Side-chain edits in a nanobody against a bacterial toxin

The target is a toxin from Gammaproteobacteria, and the sequence used here may be a single domain of it.

Target sequence: MTDNAALYHLSVHAKQDLIQIRHYSKLNWGEIKAQRYLNILKQTLSFLALNPALGKKRIELGDDVFSFPCESHIIYYIKHHSNIVILAALHKRMVPKNHLSNER

Starting nanobody: EVKLVESGGGLVQPGGSLRLSCAASGGSGSYIAEGWYRQTPGKQRDLVADILLGGFLNYGDSVKGRFTISRDNTKNTVYLQMNSLKPEDTAVYYCARLRLNRRTIISKVNYYWGQGTQVTVSS

Folding the sequences together gives this model.
């Protein structure tokens, strides 16, 4: 499951976010749809690892911190040298309104 | 509240070795990266080596193959083994942690720095 091509790393909090998303999705939509949603999130993380500049820079959260929308969630990450570290995956209802789009 | 205490700097001849230590105290919780940067007068701090969460290692191009970073989790201490030292390695070496500060919906990321230790490589 750890794919060298992705070069992304999950913070402790991001791991917890993904676990909670899986749990919520399984309870509300069943195992099959929950796994599909998780796969979409993970594919987006791999995509961002290869394309870190596509996120919107969030300087208020720190140097080289970015956000990127994925389905019902916002992915927050930091670019650190040749890698990215995923800081959080938060439901859109839990983030500031100005983080809900890719507008700059 | 995170305190970083560096040790092991000093004067050494070219070709020599030094081992730097950075003990951390006063903080718990997540970090993104920890390691060493160096600075010469008039320049910005440059990455020497760090350990990303999950154990992935980054090295500056000029130190690859000569320097080794490692961590002792039981002592919460990061080490930099510096071999085959050259005069151009002369700098102040800073221990650093990049931390994720949170209990909020959106985390902030902060650098924490030690006070620095001088390494001088000269005949």
């Amino acid at each position: 499951m750890t794919d060298n091509a992705a070069l992304y790393h999950l913070s402790v909090h991001a791991k917890q976010d993904l676990i909670q998303i899986r749990h919520y999705s399984k309870l509300n939509w069943g195992e099959i749809k929950a796994q599909r949603y998780l796969n979409i999130l993970k594919q987006t993380l791999s995509f961002l690892a290869l394309n870190p500049a596509l996120g919107k820079k969030r300087i208020e959260l720190g140097d080289d911190v970015f956000s990127f929308p994925c389905e019902s969630h916002i992915i927050y990450y930091i670019k650190h040298h040749s890698n990215i570290v995923i800081l959080a995956a938060l439901h859109k209802r839990m983030v500031p309104k100005n983080h809900l789009s890719n507008e700059r | 509240e995170v305190k970083l205490v560096e040790s092991g700097g000093g004067l050494v001849q070219p070709g020599g070795s030094l081992r730097l230590s950075c003990a951390a105290s006063g903080g718990s919780g997540s970090y993104i990266a920890e390691g060493w940067y160096r600075q010469t007068p008039g320049k910005q701090r440059d990455l020497v080596a760090d350990i990303l969460l999950g154990g992935f290692l980054n090295y500056g191009d000029s130190v690859k193959g000569r320097f080794t970073i490692s961590r002792d989790n039981t002592k919460n201490t990061v080490y930099l083994q510096m071999n085959s030292l050259k005069p151009e390695d002369t700098a102040v070496y800073y221990c650093a942690r990049l931390r994720l500060n949170r209990r909020t919906i959106i985390s902030k990321v902060n650098y924490y720095w030690g006070q620095g230790t001088q390494v001088t490589v000269s005949s």

The site on the toxin includes strands bearing nonpolar Val65, Ile78, Val85 and Leu87 along with His9, Tyr76 and His80. Helices add Val12, His13, Asp17, Leu61 and Met94. All structures and outcomes below are computed, and none has been tested in the laboratory. Each mutant is compared with the reference, the best design so far, beginning with the starting nanobody. Edits are always in the binder, whose binding loops are CDR1, CDR2 and CDR3.

What do L52Y in CDR2 and V109L in CDR3 do?

Prediction: The mutant scores far below the reference. Binder Leu52 lies against target His9, His80, Asn83 and Val85, while binder Val109 meets target Val65, Ile78 and Leu87 and forms a backbone hydrogen bond with Leu61. With both enlarged, the binder cannot be placed reliably. Crowding at either position is plausible.

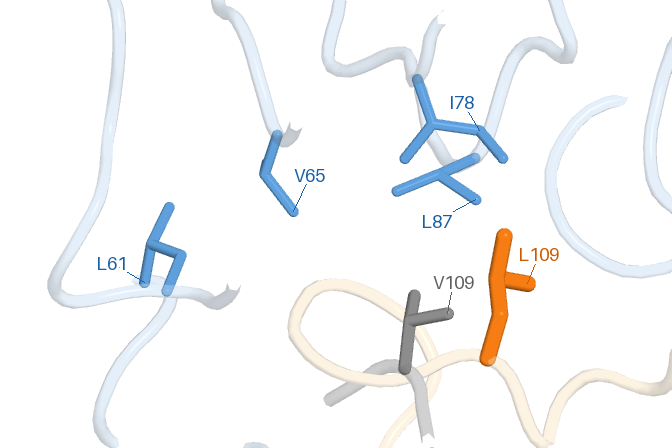
V109L, with the old side chain in gray, the new one in orange, and target Leu61, Val65, Ile78 and Leu87 in blue. Only one of the repeated predictions is pictured each time, with dashes for its possible hydrogen bonds; only those that persist from model to model count as bonds in the text.

How does the binder fare with S30E in CDR1 and I105V in CDR3?

Prediction: Predicted affinity rises, and this mutant becomes the reference. Binder Ser30 only grazes target His13, whereas the longer Glu30 rests on target Ser11 and Val12 and hydrogen bonds to the Val12 backbone. Either side chain at 105 just brushes target Leu90 and Met94, so S30E is the likelier contributor, though it is not tested alone.

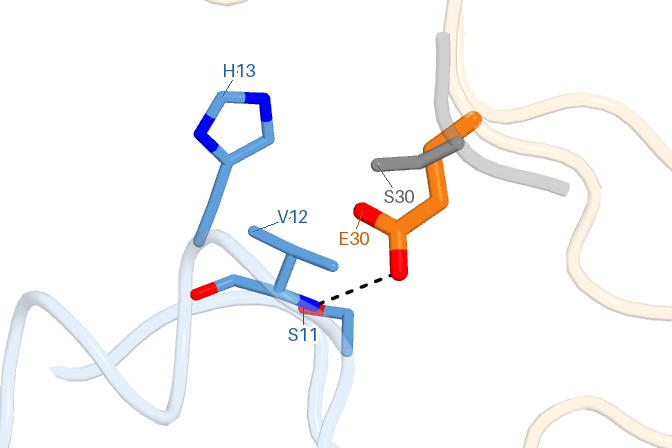
S30E beside target Ser11, Val12 and His13.

What follows from D50E and L53D, both in CDR2?

Prediction: Predicted affinity is about unchanged, and the reference stays. Binder Glu50 keeps the hydrogen bond to target His80. Binder Asp53 leaves target Val85 and hydrogen bonds to His9 and the Val12 backbone, while binder Glu30 shifts from that backbone to target His13. The acids at 30 and 53 may simply compete for one spot.

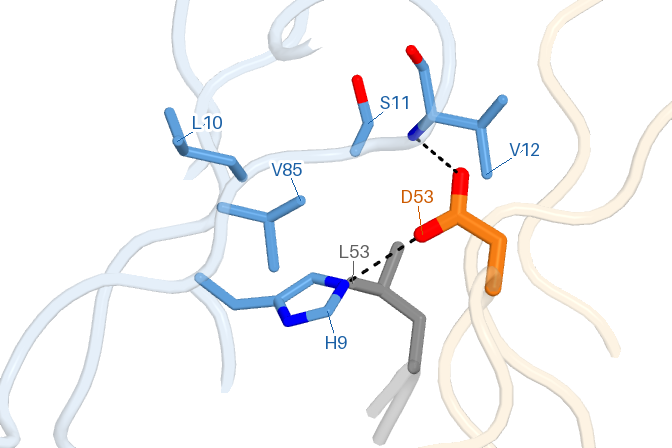
L53D among target His9, Ser11, Val12 and Val85.

What if CDR3 takes L100I and T104G?

Prediction: This mutant is predicted to bind more tightly and is the new reference. Binder residue 100 touches target Leu87 before and after, and residue 104 has no lasting contact in either form. Glycine might let the loop bend more easily, but the contacts do not explain the gain.

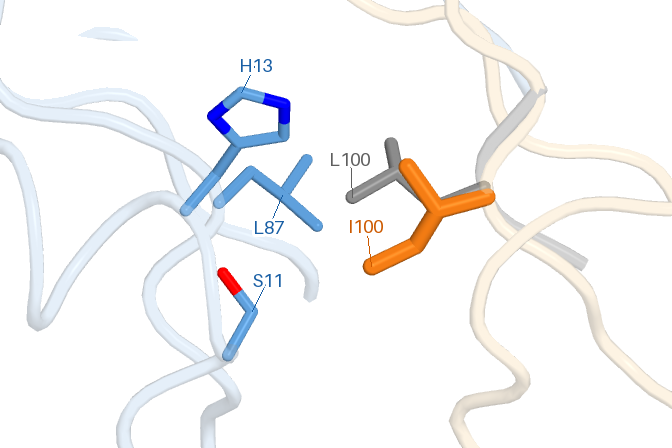
L100I near target Ser11, His13 and Leu87.

How do I100L and R102L in CDR3 compare?

Prediction: Predicted affinity falls, so neither edit is kept. Binder residue 100 stays on target Leu87. Binder Leu102 still lies against target His13 but cannot make arginine's side-chain hydrogen bond to it, a possible reason for the drop. Binder Leu98 also loses contact with target His80.

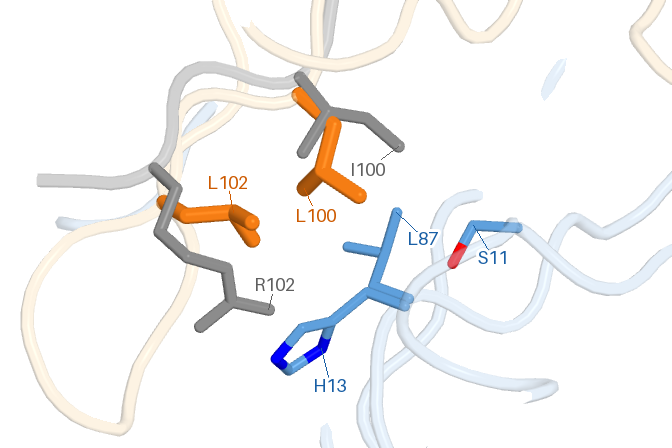
I100L and R102L with target Ser11, His13 and Leu87.

What happens when I100L is paired with R99I, also in CDR3?

Prediction: The pair scores above the reference and is carried forward. Binder Leu100 touches target His13 as well as Leu87, and binder Arg102 gains a salt bridge to target Asp17, although binder Tyr37 loses a hydrogen bond to target His81. Residue 99 makes no steady contact, so any effect it has is probably indirect. Since I100L appears here too, R102L looks the likelier cause of the previous drop.

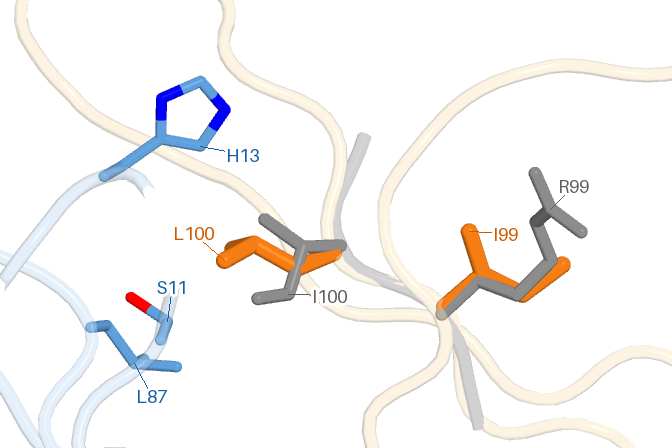
I100L and R99I with target Ser11, His13 and Leu87.

What is the effect of D50L in CDR2 with S107L in CDR3?

Prediction: The mutant is predicted to bind far more weakly and is set aside. Binder Leu107 settles against target Leu61 and Tyr76, but Leu50 cannot supply aspartate's hydrogen bond to target His80. Binder Ala33, Leu52 and Ile106 also lose touch with target His80, Val85 and Leu61, respectively. Depriving the histidine of its polar partner may outweigh the added packing.

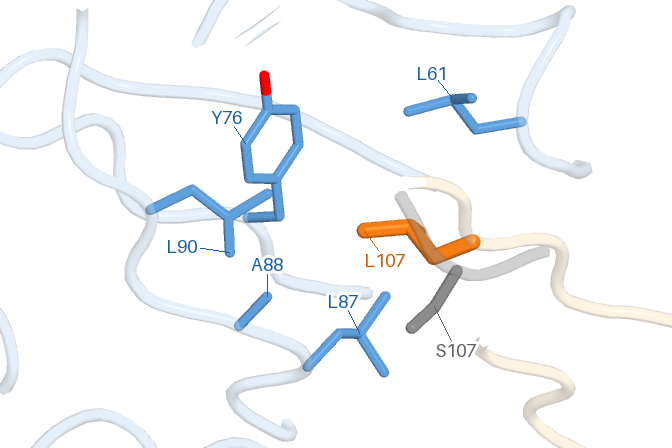
S107L beside target Leu61, Tyr76 and Leu87.

What does L98V in CDR3 do alone?

Prediction: It scores below the reference, and Leu98 stays. Binder Leu98 lightly touches target Ile78 and His80, while the shorter valine brushes only Ile78. Reach seems to matter even for so light a contact, and a new contact between binder Phe56 and target Leu7 does not compensate.

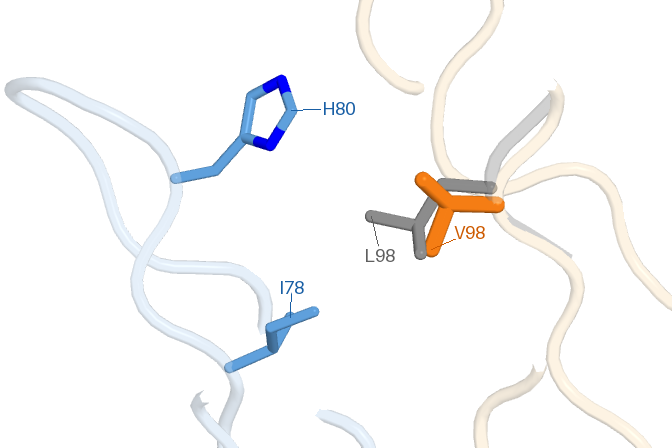
L98V next to target Ile78 and His80.

Where do E30V in CDR1 and V109I in CDR3 leave the binder?

Prediction: Predicted affinity falls sharply, and the reference holds. Binder Val30 touches target Val12 and His13 but gives up Ser11 and the hydrogen bond to the Val12 backbone. Binder Ile109 keeps all of valine's contacts, though its extra carbon could strain a close fit. Either edit may be responsible.

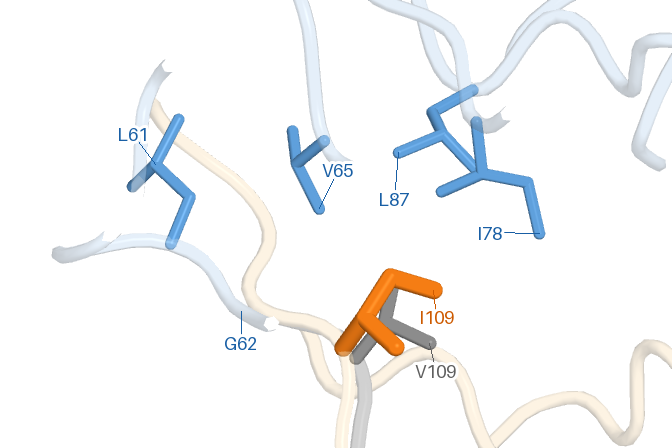
V109I among target Leu61, Val65, Ile78 and Leu87.

What about F56Q in CDR2 with V109E in CDR3?

Prediction: This mutant scores far below the reference and is dropped. It has no dependable modelled position on the toxin, so its contacts are unknown. V109E would bring a charge among nonpolar target Val65, Ile78 and Leu87, which is probably costly, and F56Q removes the ring that rests on target Asn83.

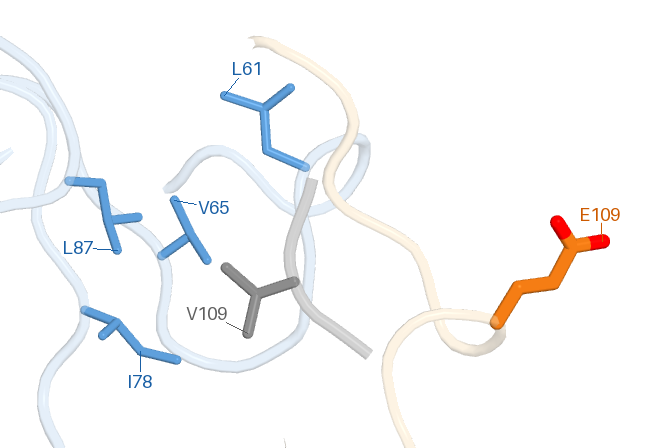
V109E laid onto the reference pose, with target Leu61, Val65, Ile78 and Leu87.

How do two tyrosines, D50Y in CDR2 and V109Y in CDR3, fare?

Prediction: Predicted affinity falls steeply, leaving the reference in place. No trustworthy arrangement of the complex emerges. The rings may be too bulky where binder Asp50 meets target His80 and binder Val109 meets the nonpolar strand residues, but their effects cannot be separated.

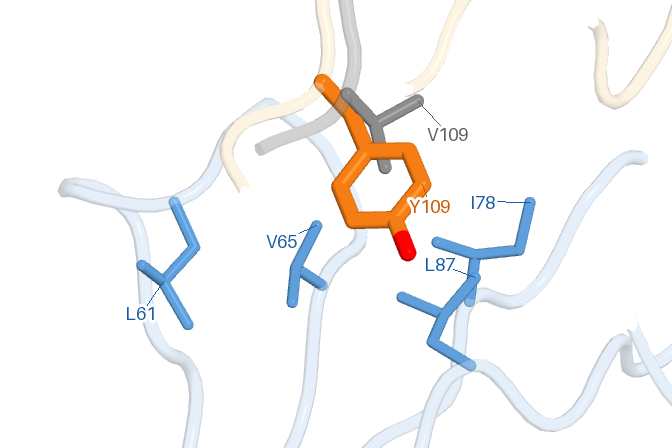
V109Y with target Leu61, Val65, Ile78 and Leu87.

What comes of E30Q in CDR1 and Y111R in CDR3?

Prediction: The mutant is predicted to bind more weakly and is not kept. Binder Gln30 preserves glutamate's contacts with target Ser11 and Val12, while binder Arg111 loses tyrosine's light touch on target His80. Binder Tyr37 regains its hydrogen bond to target His81. These small shifts explain little, though the lost ring or the more positive charge could matter.

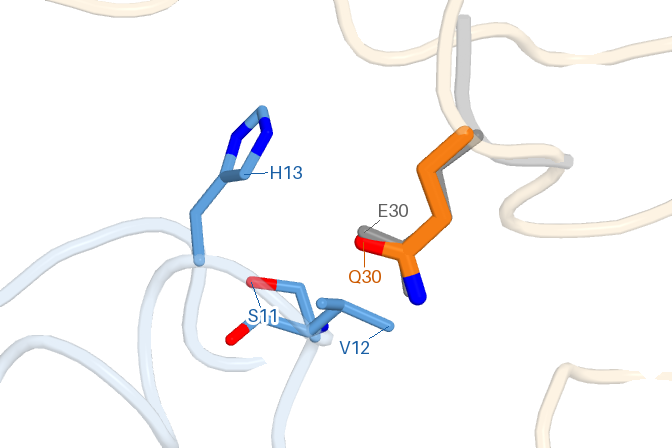
E30Q beside target Ser11, Val12 and His13.

What do V105I and K108M change in CDR3?

Prediction: Together they score below the reference, which stands. Binder Val105 by now lies against target Leu90 and Met94, and Ile105 keeps only Met94. Binder Met108 touches target Leu61 as lysine does, but lacks a charge that may suit nearby target Glu60. Binder Leu100 also leaves target His13, while CDR2 gains contacts with target Leu7 and His9, so no single cause is clear.

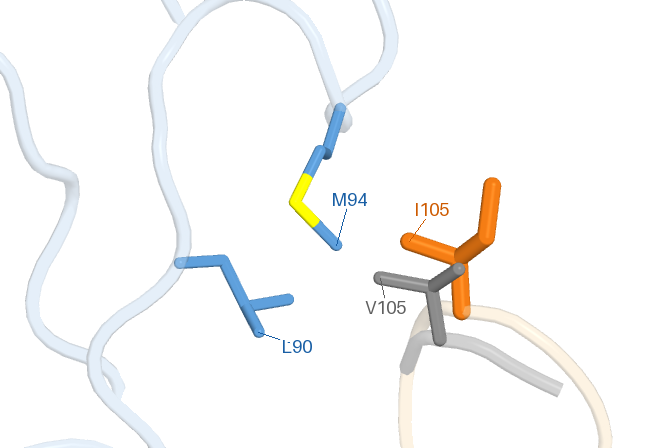
V105I near target Leu90 and Met94.

How does the binder respond to D50E in CDR2 and Y111D in CDR3?

Prediction: Predicted affinity falls a long way, and both edits are discarded. Binder Glu50 still hydrogen bonds to target His80, but Asp111 makes no lasting contact, and binder Leu52 and Asn58 part from target Val85 and His81, respectively. D50E alongside L53D makes little difference, and both mutants replacing Tyr111 lose ground, which points tentatively to Y111D.

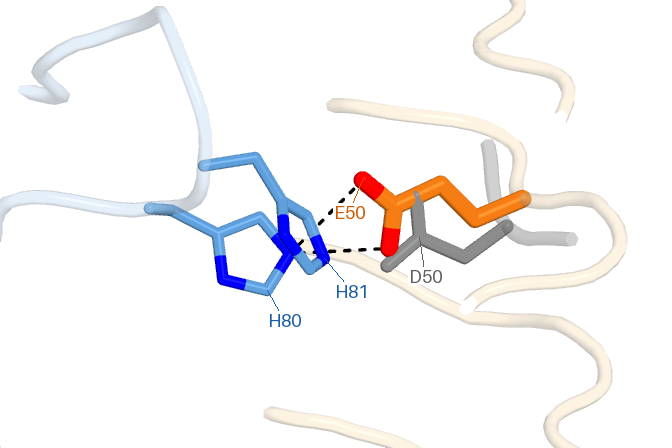
D50E next to target His80 and His81.

What results from I32R in CDR1 and F56T in CDR2?

Prediction: The mutant scores far below the reference and goes no further. Its placement is too uncertain to read contacts from. Binder Ile32 sits on target Val85, a nonpolar surface that probably suits a long, charged arginine poorly. Losing the binder's Phe56 ring from target Asn83 may add to the cost.

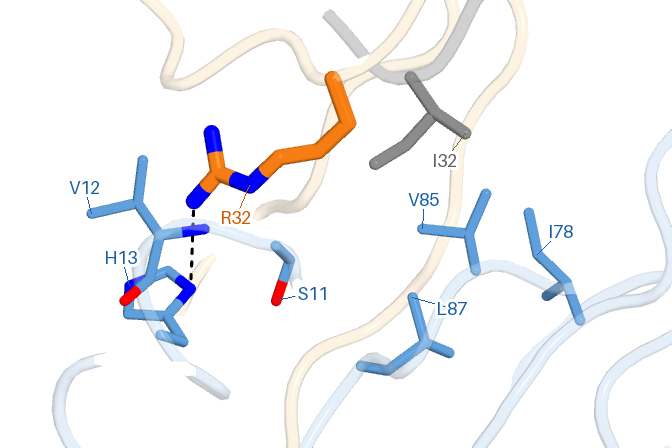
I32R with target Ser11, Ile78, Val85 and Leu87.

What does S107L in CDR3 do alone?

Prediction: Predicted affinity rises, making this the reference. Binder Ser107 only skims target Leu61 and Leu87, whereas leucine lies against both and Tyr76, apparently covering a nonpolar patch. Binder Arg102 gains a hydrogen bond to the target Leu87 backbone and binder Lys108 reaches target Glu60, although binder Leu100 and Ile106 shed contacts. This result implicates D50L in the large drop seen when the two edits are combined.

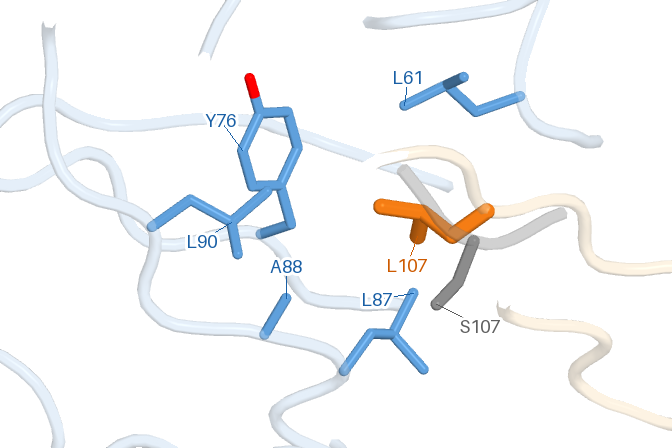
S107L among target Leu61, Tyr76, Leu87, Ala88 and Leu90.

What happens with L53P in CDR2 and L100F in CDR3?

Prediction: The mutant scores about level with the reference, which is retained. Binder Pro53 adds target His9 and Leu10 to its Val85 contact, and binder Phe100 adds target Ser11 and His13 to Leu87. There are gains elsewhere too, but binder Leu52, Phe56 and Asn58 lose target Val85, Asn83 and His81, respectively. The changes may cancel.

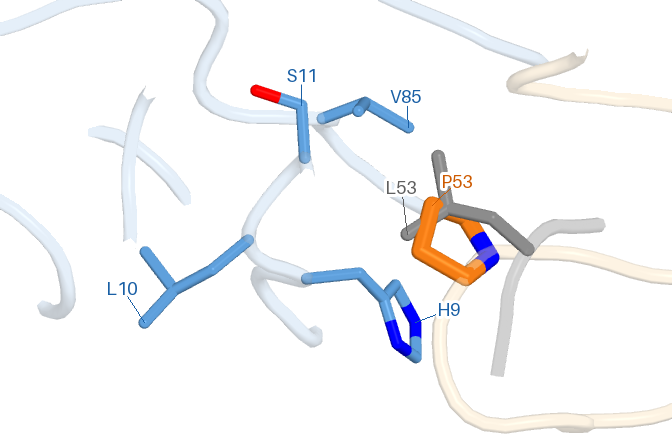
L53P beside target His9, Leu10, Ser11 and Val85.

The best design overall is the reference that gains S107L alone. It scores far above the start, has a confidently modelled interface, and differs from the start by S30E, R99I, T104G, I105V and S107L.

Final nanobody: EVKLVESGGGLVQPGGSLRLSCAASGGSGEYIAEGWYRQTPGKQRDLVADILLGGFLNYGDSVKGRFTISRDNTKNTVYLQMNSLKPEDTAVYYCARLILNRRGVILKVNYYWGQGTQVTVSS

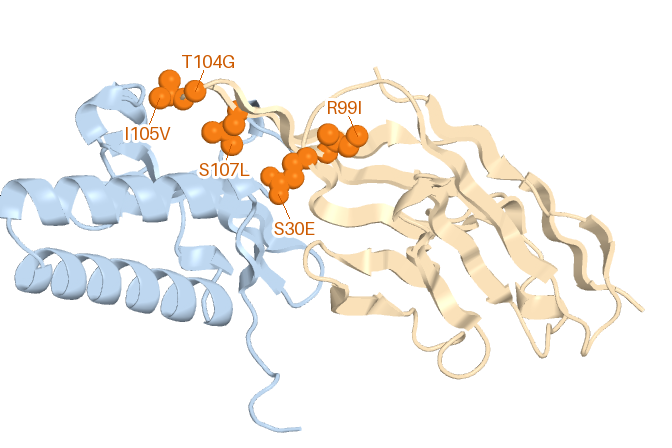
The final complex, with the target in pale blue, the binder in pale orange and the side chains that differ from the start as orange spheres.

Against this toxin, the predictions favor well-fitted nonpolar side chains in CDR3: binder Leu107 on target Leu61, Tyr76 and Leu87, binder Leu98 reaching target Ile78, and a compact binder Val109 on target Val65, Ile78 and Leu87, its backbone bonded to Leu61. Binder Ile32, Leu52 and Phe56 cover the area around target Asn83 and Val85. The favored polar partners are binder Asp50 for target His80, binder Glu30 for the target Val12 backbone, and binder Arg102 for target His13 and Asp17. Binder positions 53 and 100 appear more tolerant.

The predictions disfavor shortening binder Leu98 or putting leucine at 50. With less certainty, because the evidence comes from paired edits, they also argue against a larger or charged residue at 109, a charge at 32, nonpolar residues at 30 or 102, and removing the rings at 56 or 111.